Interviewer: This site asks a binder to cover greasy surface and charged groups side by side. The target is a nucleotidyltransferase domain-containing protein from Chloroflexota, and the binder is a nanobody of 124 residues, numbered sequentially along the chain. Here are the two starting sequences.
Target: MISPEKMAEYRRTAQKRQATAVAKLDERFALGQTIARELADLLRADFGAEQVFLFGSLTDRDLFHTRSDIDLAAWGIAEGRYLAAVAAVTGHQTAFSVDLVRLVETEGIAL
Starting nanobody: QVQLQESGGGLVQAGGSLKLSCTASGLTSSIKSMGWFRQIARKKREFVASIVVSSGSTNYLDSVKGRFIISRDDAKNTLYLQMNSLKPEDTAVYYCAAEVPRYRGGIPLEDLYWGQGTQVTVSS

The predicted pose of the binder on its target:
């Protein structure tokens, strides 16, 4: 038989662990967004990117989890520089995996 | 999709030479560029060299210019890296990569496919 006092203790411990996990995930989300901005700056400065877009789970805290990548798409990177740009953004830091795609013009798509 | 298989790694003395190969299979006609990356244990993956399929234009990491030569045999769908004047600092796992057109959510873009890597060890 578990006493009411023991049940209350278990509930308090579980609530503290959940709050700690949420706080750590919030910190990681913010860190990921900071790193994404640094990578966008690098792509514009060193690889001629004109526009850089963040996509994936770093755009929505509700989709974000501890193994989320930084997902970037960039317009304006010259042909022949894409592989070097991938190396630069993936080698920038180790806290996140980074995925970089190069956007190309699409036939007939108007915005 | 595209599959990439590296070969030609091994042990070589400093000052020696080695030629890496990367054979592409699958939807290889869509490959726009190919390249070599390397990774030293516990360090970040580093760009080494690339070649644009259509033009043959090449790009090299500064520290390998004049020592490494990237080339491609279109008929065999095979990428090469001739590595000359090897130094202990060139010791790494070497990865082949291919830039391939792809759709994500209906949006056309360029993305990368990777090989499994081949070990190059340069002893002093």
């Amino acid at each position: 038989m578990i006493s009411p006092e023991k049940m209350a203790e278990y509930r308090r411990t579980a609530q503290k662990r959940q709050a700690t996990a949420v706080a750590k995930l919030d910190e990681r989300f913010a860190l990921g967004q900071t790193i994404a901005r640094e990578l966008a700056d690098l792509l514009r400065a060193d690889f001629g990117a004109e526009q850089v877009f963040l996509f994936g789970s770093l755009t929505d805290r509700d989709l974000f989890h501890t193994r989320s990548d930084i997902d970037l798409a960039a317009w304006g990177i010259a042909e022949g520089r894409y592989l070097a740009a991938v190396a630069a953004v993936t080698g920038h830091q180790t806290a996140f995996s980074v995925d970089l795609v190069r956007l190309v013009e699409t036939e007939g798509i108007a915005l | 999709q595209v599959q990439l298989q590296e070969s030609g790694g091994g042990l070589v003395q400093a000052g020696g030479s080695l030629k890496l190969s990367c054979t592409a299979s699958g939807l290889t006609s869509s490959i726009k560029s190919m390249g070599w990356f390397r990774q030293i244990a516990r360090k970040k993956r580093e760009f080494v060299a690339s070649i644009v399929v259509s033009s043959g234009s090449t790009n090299y990491l500064d520290s390998v210019k004049g020592r490494f030569i990237i080339s491609r045999d279109d008929a065999k769908n095979t990428l090469y890296l001739q590595m000359n004047s090897l130094k202990p600092e060139d010791t790494a796992v070497y990865y082949c990569a291919a830039e391939v057109p792809r759709y994500r959510g209906g949006i056309p873009l360029e993305d990368l496919y990777w090989g499994q890597g081949t070990q190059v060890t340069v002893s002093s």
What exactly is the chemical problem?

Designer: The site pairs a helix with a neighboring strand. The helix offers Tyr82, Leu83, Ala84, Val86 and Ala87, which are mostly greasy. The strand runs from Asp99 to Leu103, alternating charged and greasy residues: Asp99, Leu100, Val101, Arg102, Leu103. The nanobody has to bury the greasy part without stranding a charge or forcing like charges together.

In the starting model, the nanobody's framework residues Phe37 and Phe47 cover the helix around Leu83. Its third loop, CDR3, lies along the strand, where Glu99 forms a salt bridge with target Arg102, Arg104 forms one with target Asp99, and Glu110 pairs backbone to backbone with Arg102. All of this, structures and rankings alike, is a prediction model's opinion of the interface; nothing here was measured in a lab.

Interviewer: Take the first mutant, with two mutations in CDR3: glutamate 110 to arginine and aspartate 111 to phenylalanine. How does it compare with the starting design?

Designer: It is expected to be a weaker binder, so the starting design stays as the parent sequence. Before the change, Glu110 pairs with the backbone of target Arg102, hydrogen-bonds to Tyr82 and touches Val104, while Asp111 rests on Val101 but sits near the like-charged Asp99. Afterwards the model cannot place either new side chain with confidence. Arginine 110 would bring a positive charge toward Arg102, which may contribute, but the two mutations came together and cannot be judged apart.

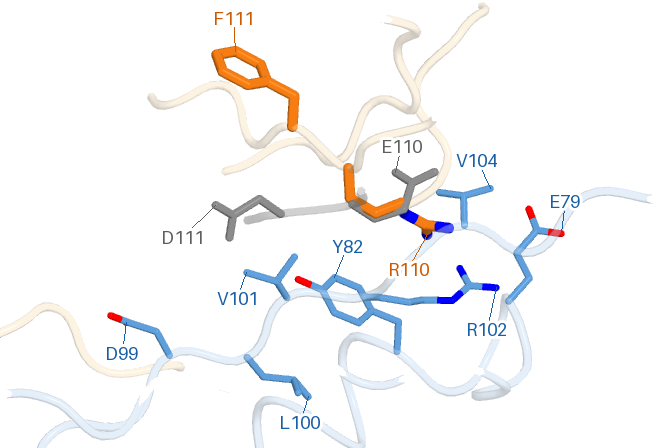
Glutamate 110 to arginine and aspartate 111 to phenylalanine, with the old side chains in gray, the new ones in orange and target residues including Asp99, Val101 and Arg102 in blue. Here and below, any dashes link polar atoms that lie close in one sampled model; only those that persist from model to model count as bonds in the text.

Interviewer: Now position 110 alone: glutamate 110 to threonine.

Designer: This one is predicted to bind more tightly than the parent sequence, and it becomes the new parent. Thr110 keeps the backbone pairing with target Arg102 but gives up the hydrogen bond to Tyr82 and the side-chain contact with Arg102 and Val104. Nearby, the nanobody's Pro108 gains a backbone pairing with target Val104. Perhaps a short, uncharged side chain lets the loop lie better along the strand, though the contacts at 110 itself shrink.

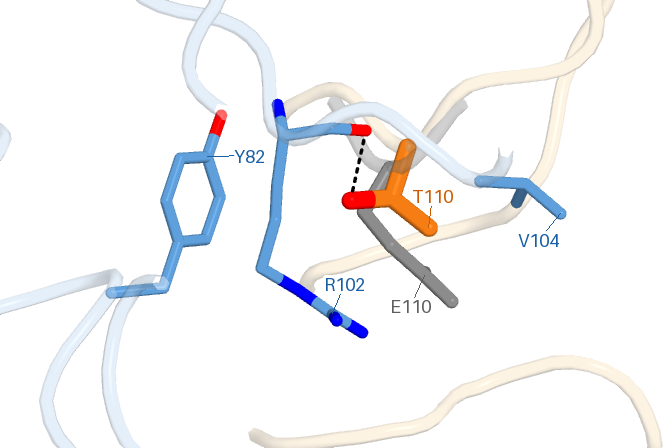
Glutamate 110 to threonine, shown with target residues Tyr82, Arg102 and Val104.

Interviewer: Next, leucine 112 to valine, near the end of CDR3.

Designer: The calculation favors it over the parent sequence, and it is carried forward. Leu112 lies against Tyr82, Leu83 and Val86 on the target's helix. Val112 still covers Tyr82 and Leu83, lets go of Val86, and adds a hydrogen bond from its own backbone to Tyr82. Thr110 also picks up a further hydrogen bond to Arg102, while Ser50 loses its packing against Leu83. A slightly smaller greasy residue seems to suit this spot, probably because it stays greasy while allowing those extra bonds.

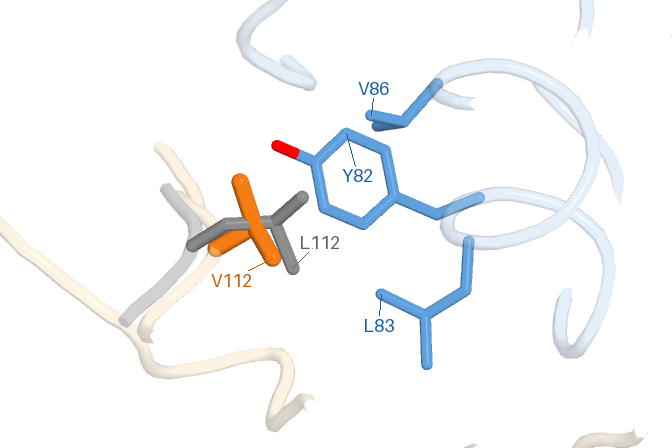
Leucine 112 to valine, shown with target residues Tyr82, Leu83 and Val86.

Interviewer: What about glycine 35 to glutamate, in CDR1?

Designer: It is strongly disfavored by the calculation, and the parent sequence is unchanged. Gly35 has no side chain and only grazes target Leu83. The model finds no reliable position for the glutamate that replaces it. The likely trouble is a bulky, charged group arriving where there was only a glycine beside a greasy leucine.

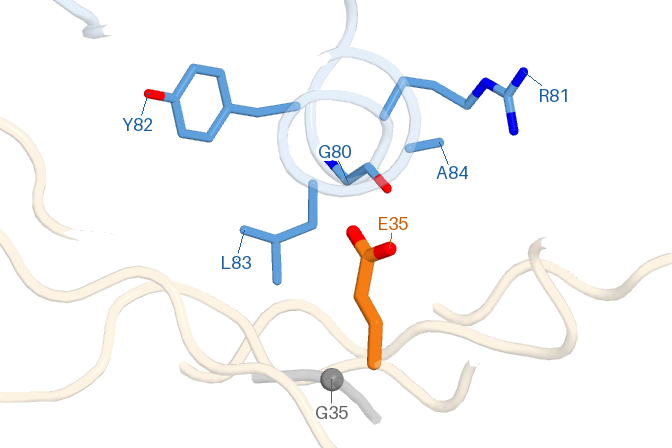
Glycine 35 to glutamate, shown with target residues including Tyr82, Leu83 and Ala84.

Interviewer: And serine 33 to arginine, also in CDR1?

Designer: That mutant is expected to be a much weaker binder, so it is dropped. Ser33 makes only light contact with Leu83, and the arginine, like the glutamate at 35, has no placement the model trusts. A long, positively charged side chain is probably a poor neighbor for Leu83, and Arg102 is close enough to make another positive charge unwelcome.

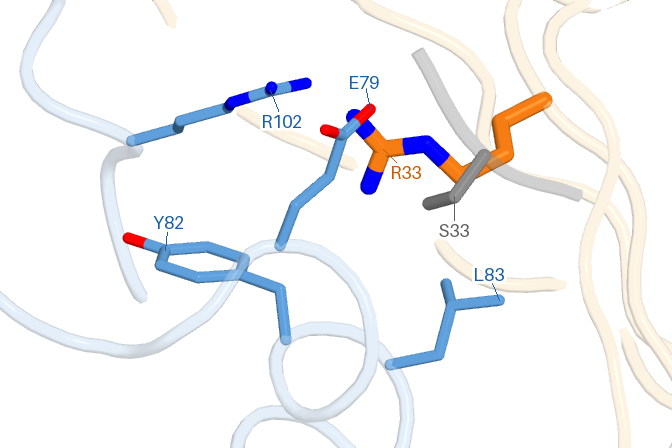
Serine 33 to arginine, shown with target residues Glu79, Tyr82, Leu83 and Arg102.

Interviewer: Back to CDR3, with aspartate 111 to threonine.

Designer: The change is predicted to improve binding, and the parent sequence now carries Thr111. The direct contacts are slight both before and after: Asp111 brushes Tyr82, Leu100 and Val101, and Thr111 brushes the same three plus Asp99. Elsewhere, the nanobody's Arg104 gains contact with target Phe55. A plausible reason is charge, since threonine removes a negative group from the neighborhood of the target's negative Asp99.

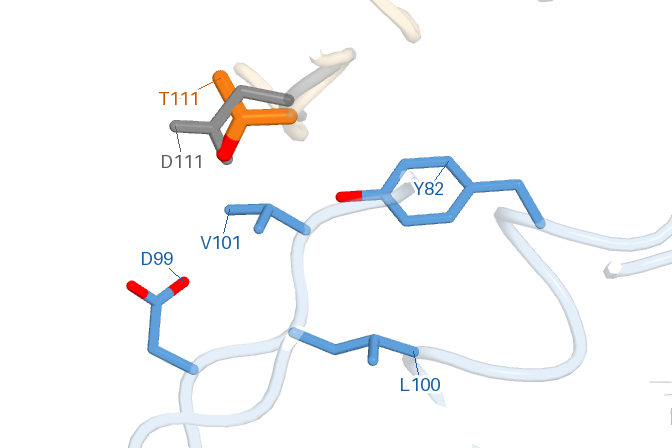
Aspartate 111 to threonine, shown with target residues Tyr82, Asp99, Leu100 and Val101.

Interviewer: Glycine 106 to alanine, then. That residue sits in CDR3 too.

Designer: It is predicted to bind about as tightly as the parent sequence, which therefore stays as it is. Neither Gly106 nor Ala106 has a lasting contact with the target. The model does lose the salt bridge between the nanobody's Arg104 and target Asp99, yet the ranking hardly moves. That hints that this salt bridge contributes little to the prediction.

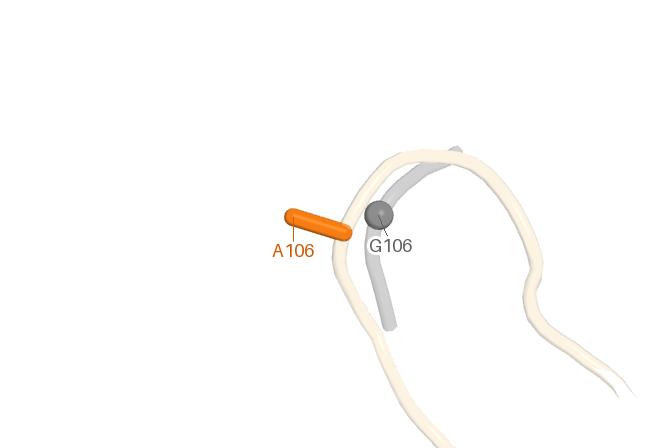
Glycine 106 to alanine, a position with no target residue close enough to be drawn.

Interviewer: Position 110 again, this time threonine 110 to proline.

Designer: This mutation is predicted to impair binding severely, and Thr110 stays. Threonine holds Arg102 through both a backbone pairing and a further hydrogen bond. Proline has neither, and offers only greasy contact with Tyr82 and Val101. Pro108 also loses its backbone pairing with Val104, and Arg104 lets go of both Phe55 and Asp99. Proline's backbone is less able to hydrogen-bond than that of other residues, which probably matters where the loop pairs with a strand.

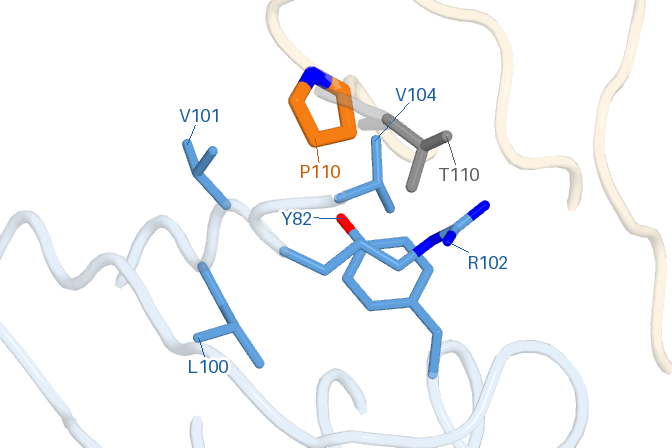
Threonine 110 to proline, shown with target residues including Tyr82, Val101, Arg102 and Val104.

Interviewer: Suppose the same position takes a negative charge facing Arg102: threonine 110 to aspartate.

Designer: The mutant is disfavored by the calculation, so the parent sequence holds. On paper its contacts look richer. Asp110 keeps the backbone pairing, adds a salt bridge with Arg102, hydrogen-bonds through its backbone to Tyr82 and touches Val104. Against that, the nanobody's Lys32 now lies near the like-charged Arg102, and Phe47 loses Leu83. Those losses may count, but the contacts don't really explain the result.

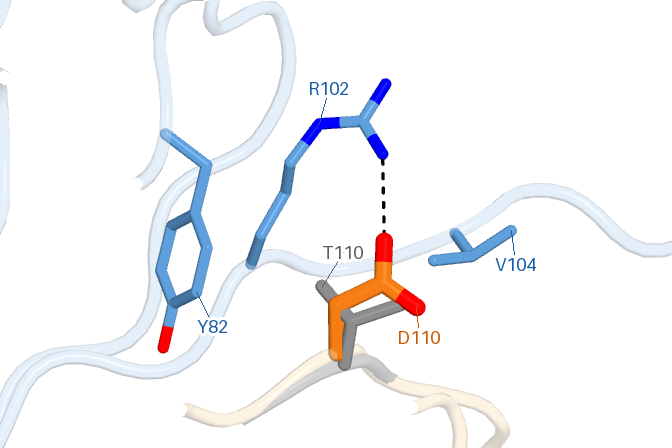
Threonine 110 to aspartate, shown with target residues Tyr82, Arg102 and Val104.

Interviewer: And a greasy residue there, threonine 110 to leucine?

Designer: It is expected to be a far weaker binder and is not kept. Leu110 retains the backbone pairing with Arg102 and gains packing against Arg102 and Val104, while Pro108 also moves onto Val104. What disappears is threonine's additional hydrogen bond to Arg102, along with Val112's backbone bond to Tyr82. The likeliest reading is that greasy contact beside a charged arginine does not make up for lost polar bonds.

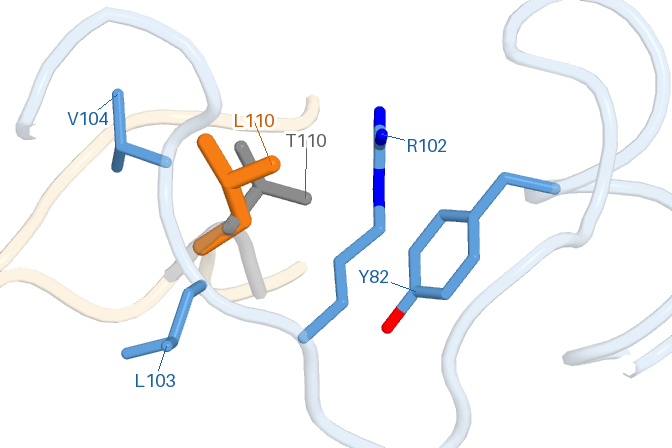
Threonine 110 to leucine, shown with target residues Tyr82, Arg102, Leu103 and Val104.

Interviewer: Let's move to CDR2. Serine 50 to tyrosine?

Designer: The calculation ranks it as a weaker binder than the parent sequence, which is retained. Ser50 just skims Gly80 and Leu83. Tyr50 does more locally, with a side-chain hydrogen bond to the backbone of Gly80 and firm packing on Leu83. But Phe47 loses both Leu83 and Ala84, and the salt bridge from Arg104 to Asp99 goes as well. The large ring may simply be taking the place of Phe47 on the helix.

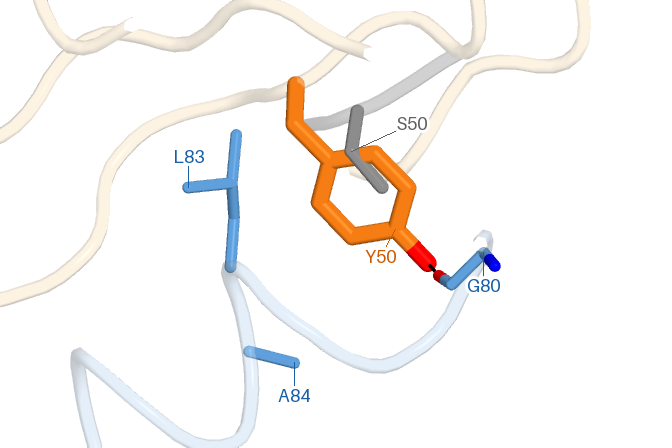
Serine 50 to tyrosine, shown with target residues Gly80, Leu83 and Ala84.

Interviewer: A double mutant next: serine 33 to isoleucine together with leucine 109 to glutamate.

Designer: Together they are predicted to bind much more weakly, and neither is adopted. Ser33 starts with a light touch on Leu83, and Leu109 packs on Val101 and Leu103 of the strand. The model has no confident placement for either replacement. A negative charge among those greasy strand residues is a reasonable suspect, but nothing here separates it from the isoleucine.

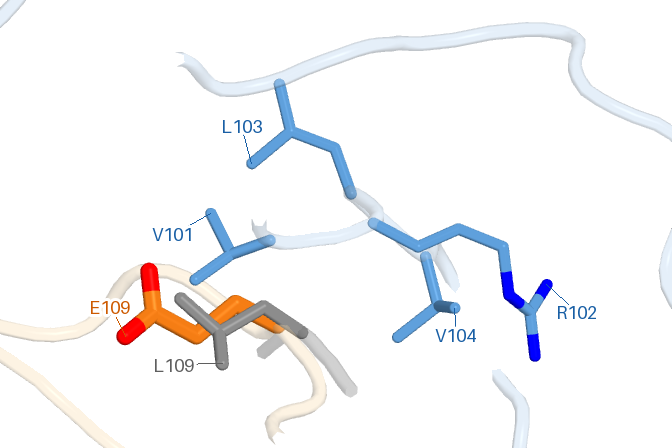
Leucine 109 to glutamate, shown with target residues Val101, Arg102, Leu103 and Val104.

Interviewer: Another pair, both in CDR2: serine 50 to alanine and serine 57 to lysine.

Designer: No real change is predicted in binding, so the parent sequence carries on without them. Ala50 still brushes Leu83 but no longer reaches Gly80. At 57, neither the serine nor the lysine holds a steady contact with the target. With so little touched on either side, a flat result is unsurprising, although opposing small effects could be hidden in the pair.

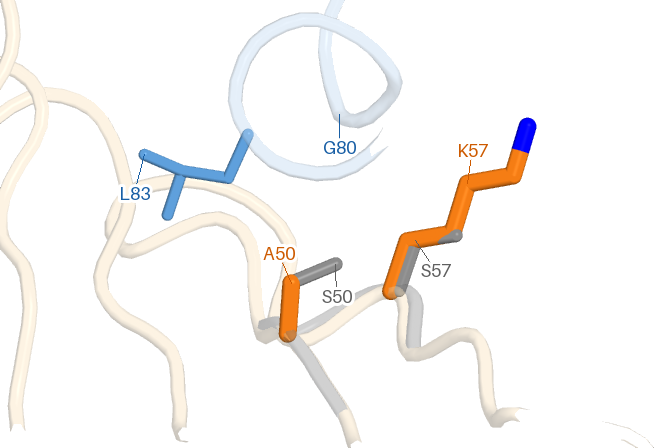
Serine 50 to alanine and serine 57 to lysine, shown with target residues Gly80 and Leu83.

Interviewer: Leucine 109 on its own now: leucine 109 to serine.

Designer: The mutation is predicted to impair binding, and Leu109 stays. Leucine covers both Val101 and Leu103, whereas serine reaches only Leu103. The simplest inference is that a small polar side chain buries less of the greasy strand.

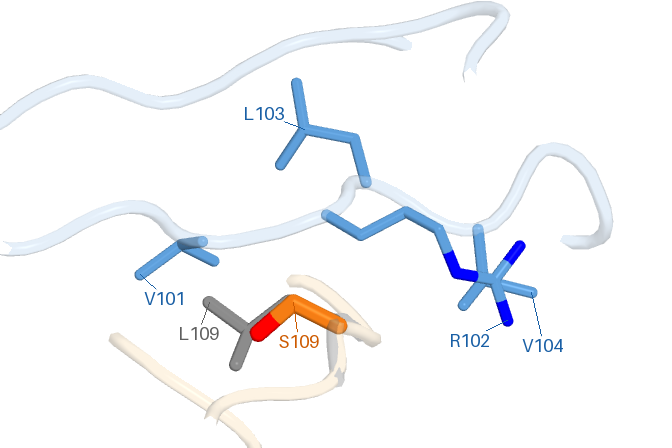
Leucine 109 to serine, shown with target residues Val101, Arg102, Leu103 and Val104.

Interviewer: And leucine 109 to proline, which at least is not polar?

Designer: It is strongly disfavored, and the parent sequence remains. Pro109 still touches Val101 and Leu103, so the damage shows up around it. Pro108 loses its backbone pairing with Val104, Arg104 loses its salt bridge with Asp99, and Thr110 trades its earlier extra bond to Arg102 for one to that residue's backbone. Proline's stiffness probably disturbs how the loop lies along the strand.

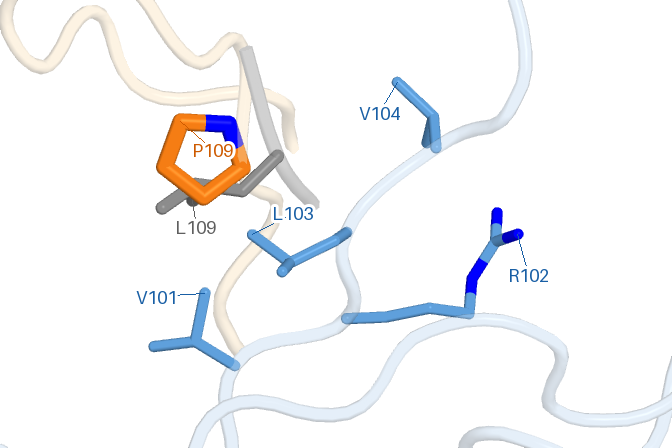
Leucine 109 to proline, shown with target residues Val101, Arg102, Leu103 and Val104.

Interviewer: Serine 50 once more, to arginine.

Designer: This mutant is expected to be a much weaker binder, so Ser50 is kept. The serine's faint contact with Gly80 and Leu83 gives way to a side chain the model cannot position with any confidence. Here too, a long charged group next to Leu83 is the probable problem.

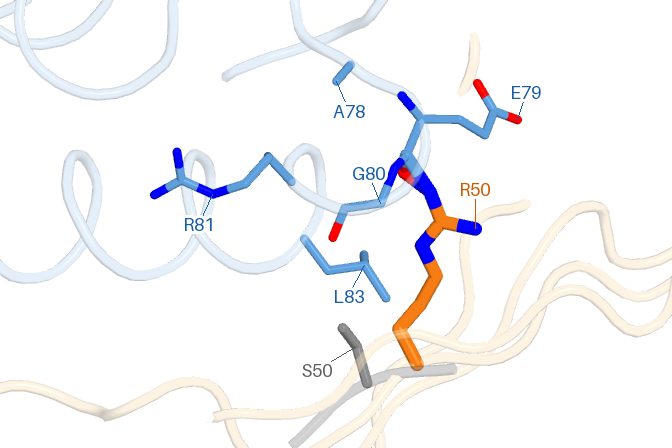
Serine 50 to arginine, shown with target residues including Glu79, Gly80, Arg81 and Leu83.

Interviewer: Now serine 57 to lysine returns, paired with proline 101 to leucine in CDR3.

Designer: The pair is predicted to bind more tightly, and both mutations enter the parent sequence. Neither old residue has a steady contact with the target. Lys57 now grazes Glu79, whose charge is opposite, and Leu101 grazes the greasy Val104, where Pro108 also gains packing. Arg104 drops both Phe55 and its salt bridge with Asp99. The new contacts suit their neighbors but are faint, and the pair cannot be credited to one member.

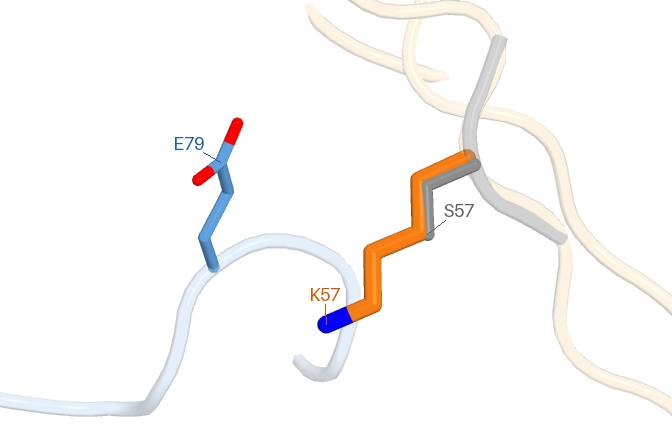
Serine 57 to lysine, shown with target residue Glu79.

Interviewer: And glutamate 99 to lysine, at the start of CDR3?

Designer: It is predicted to impair binding badly, and the parent sequence stands. Glu99 packs on Tyr82 and forms a salt bridge with Arg102. Lysine reverses the charge, and the model finds no dependable place for it. Repulsion between lysine and Arg102, where there had been attraction, is the likely cause.

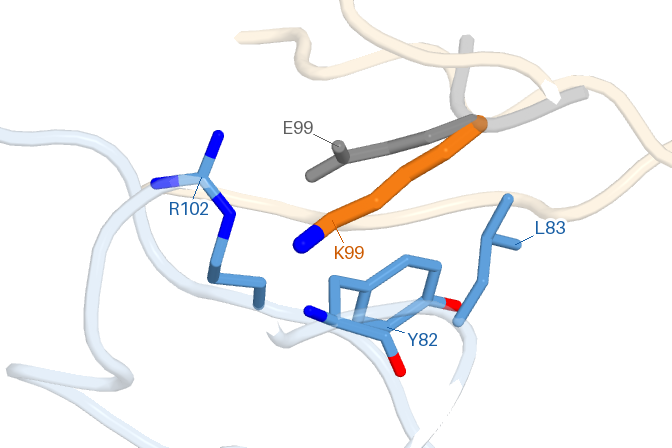
Glutamate 99 to lysine, with the mutant laid onto the earlier design's pose and target residues Tyr82, Leu83 and Arg102 shown.

Interviewer: So which sequence ends up on top, and what does it carry?

Designer: The best design is the parent sequence with five mutations relative to the start: serine 57 to lysine, proline 101 to leucine, glutamate 110 to threonine, aspartate 111 to threonine and leucine 112 to valine. It is predicted to bind far more tightly than the starting design, and the model is confident about its interface.
Final nanobody: QVQLQESGGGLVQAGGSLKLSCTASGLTSSIKSMGWFRQIARKKREFVASIVVSSGKTNYLDSVKGRFIISRDDAKNTLYLQMNSLKPEDTAVYYCAAEVLRYRGGIPLTTVYWGQGTQVTVSS

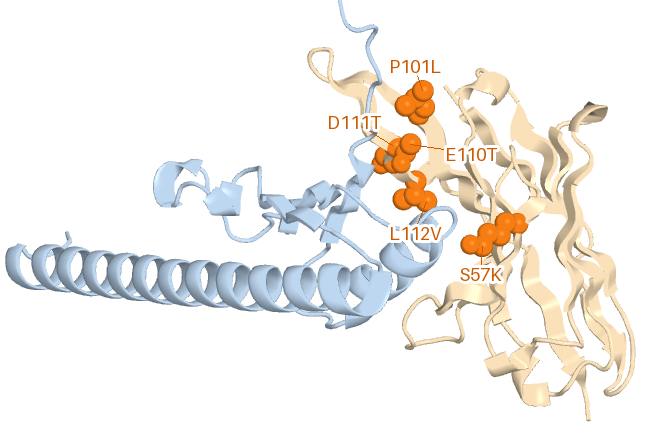
The whole final complex, with the target in pale blue, the nanobody in pale orange and the side chains that differ from the start as orange spheres.

Interviewer: What does this target want from a binder, then?

Designer: The predictions favor greasy cover on the helix, with Phe37 and Phe47 over Leu83 and its neighbors, and a medium-sized greasy residue at 112, where valine outranks leucine. On the strand, they favor leucine at 109 against Val101 and Leu103; serine, proline and, in a double mutant, glutamate all rank lower.

Arg102 wants polar partners of the right kind. Glutamate at 99 supplies a salt bridge, and reversing its charge is heavily penalized. At 110, threonine outranks glutamate, aspartate, leucine and proline, so neither an added salt bridge nor added greasy contact is enough there. At 111, threonine is favored over aspartate, in keeping with the target's negative Asp99 nearby.

Close to Leu83, small residues at 33, 35 and 50 look safest. Charged side chains tried singly at each are strongly disfavored, and tyrosine at 50 also ranks lower, apparently at the expense of Phe47. Alanine at 50 seems tolerated, though it was seen only alongside lysine 57.

Some lessons stay open. Lysine 57 and leucine 101 help as a pair, but their shares are unknown. The salt bridge from Arg104 to Asp99 looks dispensable, since the best design lacks it. And a longer list of contacts is no guarantee of a better ranking, as aspartate 110 and tyrosine 50 both show.